The starting design was a nanobody against an ArsR family transcriptional regulator from Methanomicrobia.

Target sequence: MEPSVKRTKIINDAADMVPLLQVFNSRLHSQVFDEVSAGWKTKEELDTITGKDTTKSLEALRQGGLVESRWRMPEPGQQPVLEYRTSYSEVRASFQCTMKEMSELIMISFSMDEGLRKLAEDIEAEVEKGNASLINLARVFERSPMFLKAIAKRSGRIAVKGQRLEIVRDRP

Starting nanobody: DVQLVESGGGLVQPGGSLRLSCAASESILDIAVLAWYRQGPGEQRELVAVIIRDFFAFYADSVKGRFTISRDNAKNMVYLLMSNLRPEDTAVYYCNRFQGTPWGQGTQVTVSS

Co-folded model of the target and the binder:
């Protein structure tokens, strides 16, 4: 048992599961997540432990808000390097959704095929026009509010703000 | 192409318990999402339980609190522990990758009324 300071992520909206579920998209992502849960690790250390290039895994974790980084104090004469650990040591999920909705969440989290990418772009375009309410968007796209929020979380370009979607303005 | 073979079904009385097993032909370490489905008489196959790696399990409302999905990656096994069984749980139960094909033969669970 490894001691750690508890840093709990609370999930009370099913769509907020998407960043966590994306971690489990591949065995490598899951291995990296496990390692950085145990303590601060550099990319080089993770590459050595896993025997693979962990760049994409760290990028996915960072984009999902699941890791934090800091500069490791270098030895004299060495270049500083980033090290990573989980932003949270514990997840507490308390939400209700149908099994059909859960199936959709898993599909969205593990897949971003051309159809889903197109749908995310179409949702973004509607929000840009001012059609930002989840209820109206649900009617336009004939999808549940939960589905739309999951797409937004998957895309990273659309924020969920209560019962509305908003474009993330700090991106190109 | 991982083959998944279900077993452990049988006839039980209401309130009884069964543990279904699913043996994989090769390693399941790289299979992120494994699931149990069931198909009752004259019904479509429905998702009953899902396990994502060793981290999350999700259940249909009709079985929540009574069924437990688990996986043993070292033994390449998936399990469904069913307790407090009811006549409506009567079905052929299948194990598969989430939305995977092909389907195995399944294992029959019959809960006598």
């Amino acid at each position: 048992m490894e001691p750690s300071v508890k840093r709990t992520k609370i999930i009370n909206d099913a769509a907020d599961m998407v960043p966590l579920l994306q971690v489990f998209n591949s065995r490598l992502h899951s291995q990296v997540f496990d390692e950085v849960s145990a303590g601060w690790k550099t990319k080089e250390e993770l590459d050595t432990i896993t025997g693979k290039d962990t760049t994409k895994s760290l990028e996915a974790l960072r984009q999902g808000g699941l890791v934090e980084s800091r500069w490791r104090m270098p030895e004299p004469g060495q270049q500083p390097v980033l090290e990573y650990r989980t932003s949270y040591s514990e997840v507490r999920a308390s939400f209700q959704c149908t099994m059909k909705e859960m199936s959709e969440l898993i599909m969205i989290s593990f897949s971003m095929d051309e159809g889903l990418r197109k749908l995310a772009e179409d949702i973004e375009a509607e929000v840009e026009k001012g059609n930002a309410s989840l209820i109206n968007l649900a009617r336009v796209f004939e999808r549940s509010p939960m589905f739309l929020k999951a797409i937004a979380k998957r895309s990273g370009r659309i924020a969920v703000k209560g019962q509305r979607l908003e474009i993330v303005r700090d991106r190109p | 192409d991982v083959q998944l073979v279900e077993s452990g079904g049988g006839l039980v009385q209401p309130g009884g318990s069964l543990r279904l097993s699913c043996a994989a032909s090769e390693s399941i370490l790289d299979i992120a999402v494994l699931a149990w489905y069931r198909q009752g008489p004259g019904e479509q196959r429905e998702l009953v339980a899902v396990i994502i790696r060793d981290f999350f399990a999700f259940y249909a409302d009709s079985v929540k609190g009574r069924f437990t999905i688990s996986r043993d990656n070292a033994k390449n096994m998936v399990y469904l522990l069913m307790s407090n069984l009811r006549p409506e749980d009567t079905a052929v139960y299948y194990c598969n990758r989430f939305q995977g094909t092909p389907w195995g033969q399944g294992t029959q669970v019959t809960v006598s009324s």

Residues are numbered sequentially along each chain, not by an antibody scheme. All structures and binding effects described here were computed, and however plausible, none was measured.

The nanobody sat against a largely helical, hydrophobic surface. In CDR1, Leu29 and Asp30 met target Arg27, while Ala32 and Val33 touched target Phe110. CDR2 gathered around target Phe24 and extended to Met17, Met102 and Ile106. Phe98 of CDR3 rested against target Ser103 and Ile106, and framework Leu47 touched target Met99. This design was the first reference, the best so far against which mutations were judged.

## Round 1: F55Y and F98Y

Both mutations added a hydroxyl to a binder ring: Phe55, which touched target Phe24, and Phe98, which lay against target Ser103 and Ile106. Predicted binding was greatly reduced, and the variant could not be placed reliably. Burying a hydroxyl without a hydrogen-bond partner is costly, which may have mattered at either site. The reference was kept.

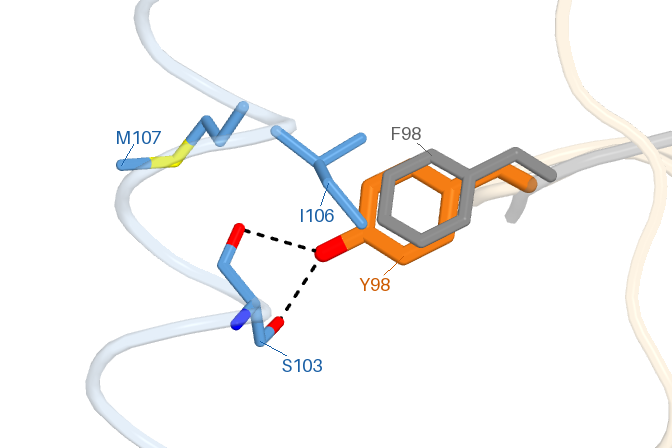
F98Y near target Ser103, Ile106 and Met107, with the old side chain gray, the new one orange and target residues blue. In every panel, a dashed line is a polar contact in that particular model; the text counts only contacts that most of the models share.

## Round 2: D54N and F55Y

F55Y, beside target Phe24, was now paired with D54N, which neutralized a binder residue lacking any steady contact. Predicted affinity rose sharply, and the variant became the reference.

Asn54 still had no stable partner, but Tyr55 touched target Phe24, Phe33 and Asp34 and hydrogen-bonded to Asp34. Tyrosine probably suited this mix of aromatic and acidic neighbors, although removing a nearby negative charge may also have helped. In hindsight, F98Y was the likelier problem in round 1.

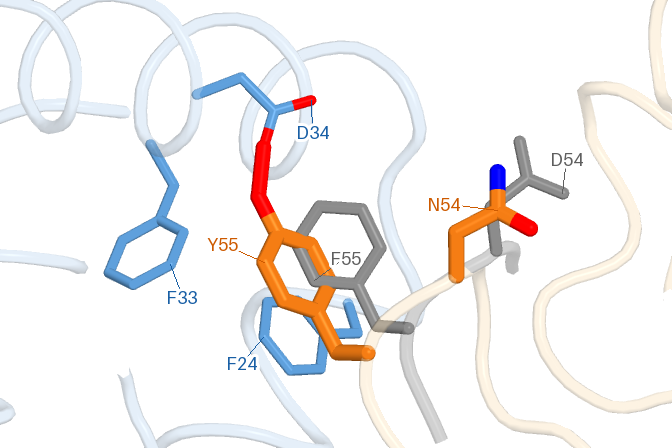
F55Y and D54N with target Phe24, Phe33 and Asp34.

## Round 3: L29E and Y55I

L29E put an acid where leucine touched target Arg27, and Y55I removed the ring that met target Phe24, Phe33 and Asp34. The pair was predicted to be strongly deleterious and was dropped. Glu29 formed a salt bridge with Arg27, but Ile55 reached only Phe24. The new bridge apparently could not offset losing tyrosine's reach and hydrogen bond.

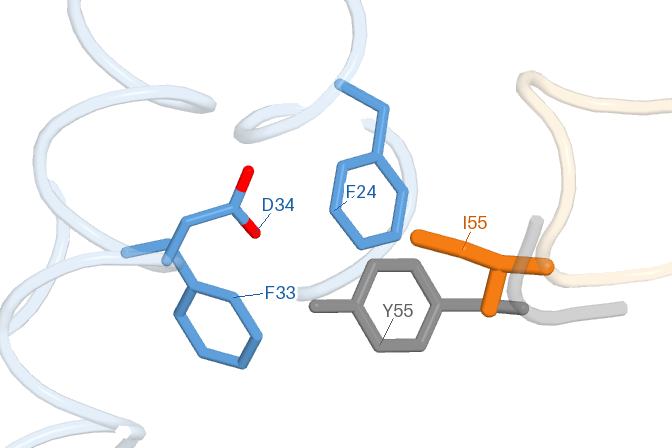
Y55I with target Phe24, Phe33 and Asp34.

## Round 4: D30W and Y59E

D30W replaced the aspartate salt-bridged to target Arg27, while Y59E changed a residue that only grazed target Met99. Predicted binding was improved, and both mutations entered the reference.

Trp30 lay across target Arg27, Ser30 and Gln31, while Glu59 remained marginal. Elsewhere, binder Arg53 gained a salt bridge to target Asp34 as Tyr55 lost its hydrogen bond there, and binder Gln99 reached target Met107. The broad indole may have helped, but with these shifts neither mutation could be credited alone.

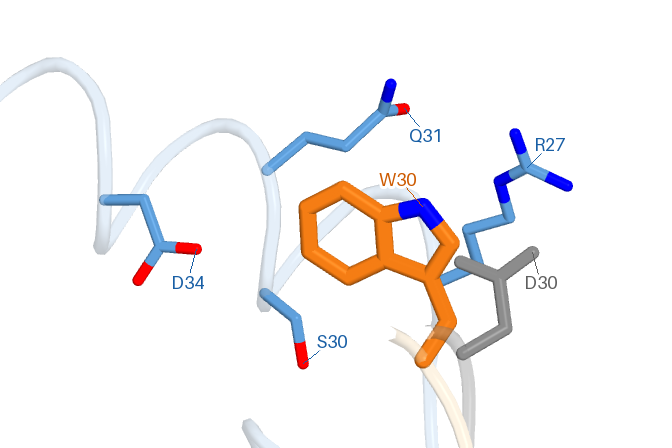
D30W with target Arg27, Ser30, Gln31 and Asp34, the old binder superimposed on the new pose.

## Round 5: I52F and F98M

I52F enlarged a side chain touching target Leu21 and Phe24, and F98M replaced the ring against target Ser103, Ile106 and Met107 with a flexible chain. Predicted affinity fell steeply, so the reference stood. No dependable pose emerged, leaving crowding at binder position 52 and lost ring packing at 98 as possible causes.

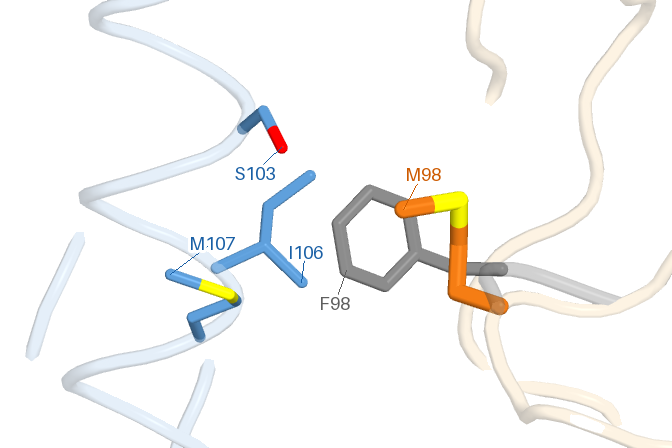
F98M with target Ser103, Ile106 and Met107, the variant superimposed on the reference pose.

## Round 6: R53I and F56D

R53I removed an arginine that touched target Phe24 and bonded to Ser30 and Asp34. F56D replaced a ring nestled among target Ile11, Met17, Leu20 and strand residues Val91 to Ala93. Together they were predicted to be very harmful and were discarded. The binding mode was uncertain, but a charge in that mostly nonpolar pocket and the loss of arginine's polar bonds were both plausible costs.

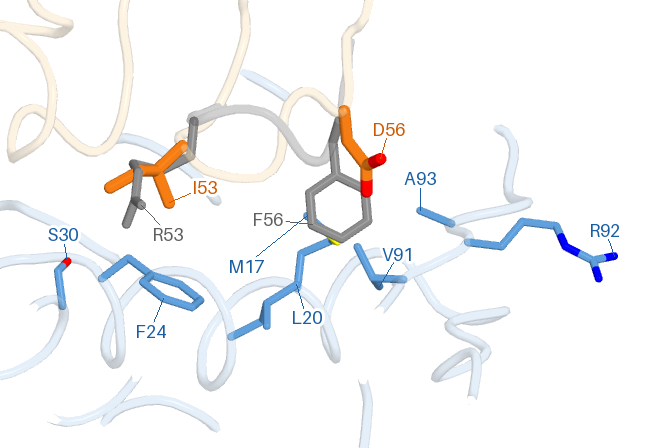
F56D and R53I with target Met17, Leu20, Phe24, Ser30 and Val91 to Ala93.

## Round 7: F56L and F58L

Leucines replaced binder Phe56, in that same pocket, and Phe58, which contacted target Ala93, Phe95 and Met102. Predicted binding was severely reduced, with no trustworthy placement, and the reference remained. Since leucine is also hydrophobic, at least one site seemed to need the size or flatness of a ring.

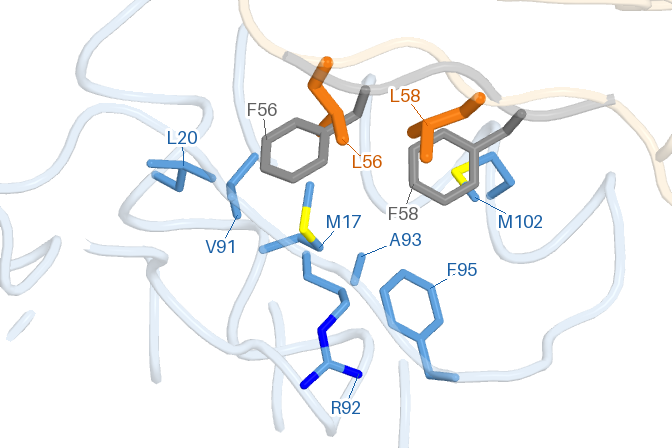
F56L and F58L with target Met17, Leu20, Val91 to Ala93, Phe95 and Met102.

## Round 8: V33T and F98W

V33T introduced a hydroxyl where valine met target Ile106 and Phe110, and F98W enlarged the ring beside target Ser103, Ile106 and Met107. The combination was predicted to be highly deleterious and was set aside. Without a reliable structure, the explanation stayed tentative: this helix face may have disfavored extra polarity, extra bulk or both.

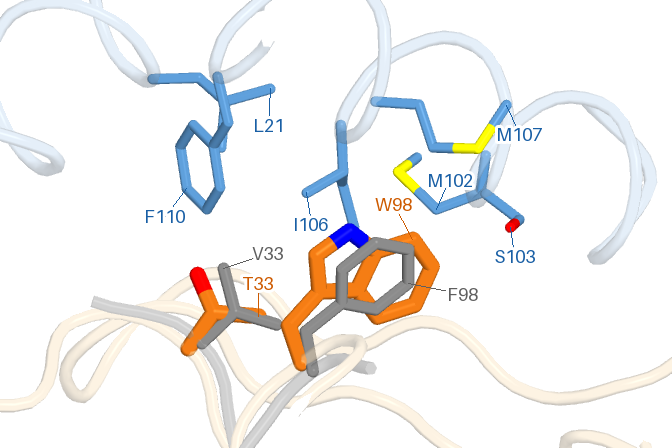
F98W and V33T superimposed on the reference pose, with target Leu21, Met102, Ser103, Ile106, Met107 and Phe110.

## Round 9: W30D, N54K and F58Y

W30D restored aspartate where tryptophan covered target Arg27, Ser30 and Gln31. N54K gave a positive charge to a residue without a steady partner, and F58Y added a hydroxyl to the ring touching target Ala93, Phe95 and Met102. The set was predicted to be beneficial and became the reference.

Asp30 regained its salt bridge to target Arg27. Lys54 paired with target Asp34, taking over from binder Arg53, which now hydrogen-bonded to the backbone of target Phe24 and Asn25. Tyr58 retained ring contacts and hydrogen-bonded to the backbone of target Cys97. Better polar pairing probably contributed, though no mutation was tested alone.

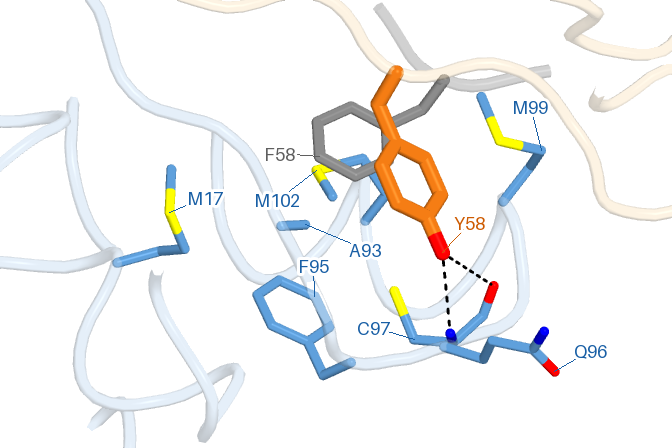
F58Y with target Met17, Ala93, Phe95 to Cys97, Met99 and Met102.

## Round 10: Y58W and F98L

Y58W replaced the tyrosine bonded to target Cys97, and F98L removed the ring against target Ser103, Ile106 and Met107. Predicted affinity fell far below that of the reference, which was retained. No convincing pose was found. Tryptophan's bulk, the missing hydroxyl or leucine's smaller surface could each have been responsible.

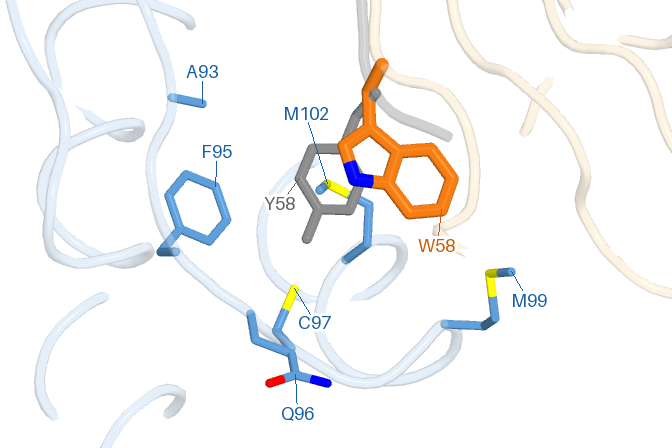
Y58W with target Ala93, Phe95 to Cys97, Met99 and Met102.

## Round 11: L29F, D30G and A32V

These CDR1 mutations changed Leu29 and Asp30, both against target Arg27, and Ala32, against target Phe110. Predicted binding was essentially unchanged, so the reference stayed. Phe29 and Val32 kept their predecessors' partners, while Gly30 lost the salt bridge. This edge of the interface appeared tolerant, although gains and losses might have canceled.

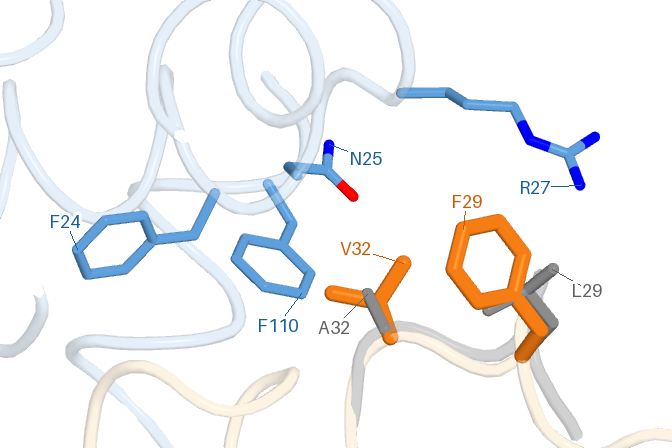
A32V and L29F with target Phe24, Asn25, Arg27 and Phe110.

## Round 12: Y55R, F56I and Q99L

Y55R replaced a tyrosine that touched target Phe24 and Phe33 and hydrogen-bonded to Ser30, Asp34 and, backbone to backbone, Val91. F56I removed the ring among target Met17, Val91 to Ala93 and Met102, and Q99L altered a contact with target Met107. The trio was predicted to be very harmful and was not kept. It could not be positioned with confidence, but losing adjacent aromatic rings was a likely cause.

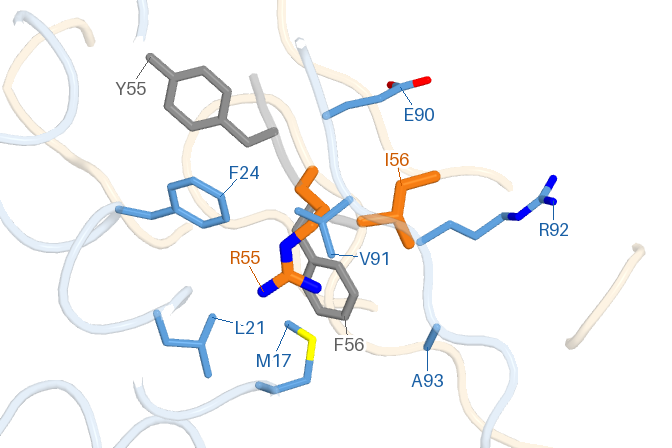
Y55R and F56I superimposed on the reference pose, with target Met17, Leu21, Phe24 and Glu90 to Ala93.

## Round 13: V50S and F98L

Binder Val50 and Phe98, here changed to serine and leucine, both touched target Ile106, and the ring also met Ser103 and Met107. Predicted binding was greatly reduced, leaving the reference in place. The pose was unresolved, but the smaller side chains plausibly left Ile106 poorly covered.

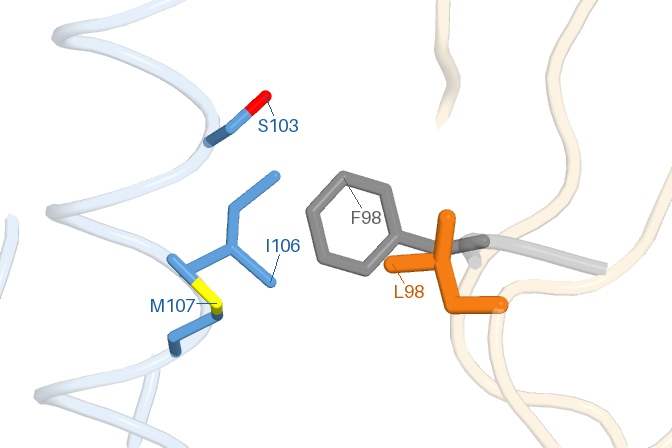
F98L superimposed on the reference pose, with target Ser103, Ile106 and Met107.

## Round 14: K54G and F56L

K54G removed the lysine paired with target Asp34, and F56L shrank the residue among target Met17, Val91 to Ala93 and Met102. Predicted affinity fell sharply, and neither mutation was adopted. Gly54 made no lasting contact, while Leu56 stayed in the pocket but no longer reached Met102. The lost salt bridge and looser packing may both have counted.

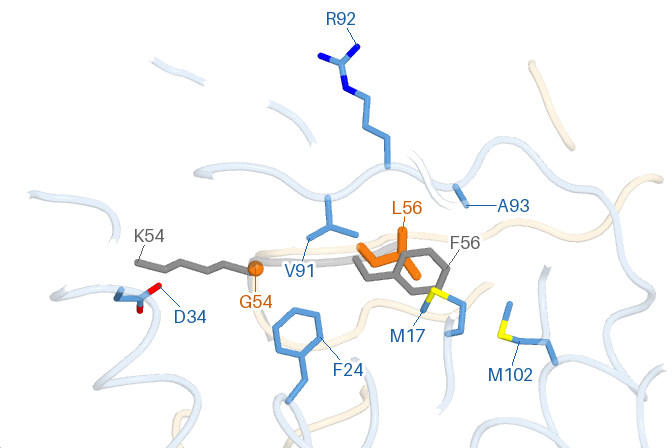
F56L and K54G with target Met17, Phe24, Asp34, Val91 to Ala93 and Met102.

## Round 15: A32L and R53S

A32L enlarged the residue touching target Phe110. R53S shortened the one hydrogen-bonded to target Ser30 and the backbone of Phe24 and Asn25. The pair was predicted to be strongly deleterious and was rejected. Leu32 added contacts with Phe24 and Asn25, but Ser53 had no steady partner. Losing arginine's bonds was the likelier cause, though leucine may also have displaced its neighbors.

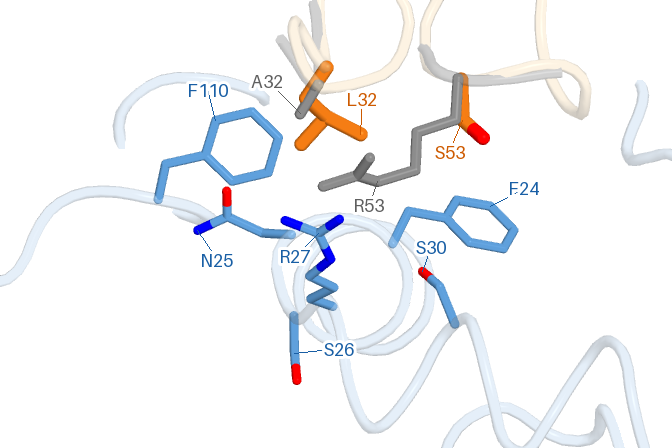
A32L and R53S with target Phe24 to Arg27, Ser30 and Phe110.

## The final design and its lessons

The best design came from round 9. It carried D54K, F55Y, F58Y and Y59E relative to the start, and its predicted binding was greatly improved.

Final nanobody: DVQLVESGGGLVQPGGSLRLSCAASESILDIAVLAWYRQGPGEQRELVAVIIRKYFAYEADSVKGRFTISRDNAKNMVYLLMSNLRPEDTAVYYCNRFQGTPWGQGTQVTVSS

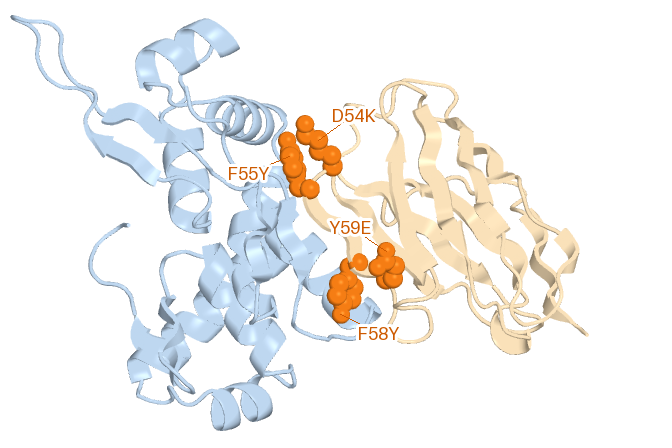
The final complex, with the target pale blue, the binder pale orange and side chains that differ from the start as orange spheres.

The predictions favored an aromatic core bordered by polar bonds, although mutations always came in groups, so individual roles remained inferences. The core comprised binder Phe56 between target Met17 and the strand, Phe98 against the target helix bearing Ile106, and Tyr55 and Tyr58, which found hydrogen-bond partners in target Asp34 and the Cys97 backbone. Aliphatic binder residues at 33, 50 and 52 completed the cover over Ile106. At the border, long basic side chains were preferred: binder Arg53 for the target backbone at Phe24 and Asn25, and Lys54 for target Asp34.

Binder positions 29 and 30 looked more forgiving. The predictions argued against removing the core rings, shortening Arg53 or Lys54, or placing polar residues at 33, 50 or 56. Every variant that replaced Phe98, even with another aromatic residue, was predicted to bind far more weakly.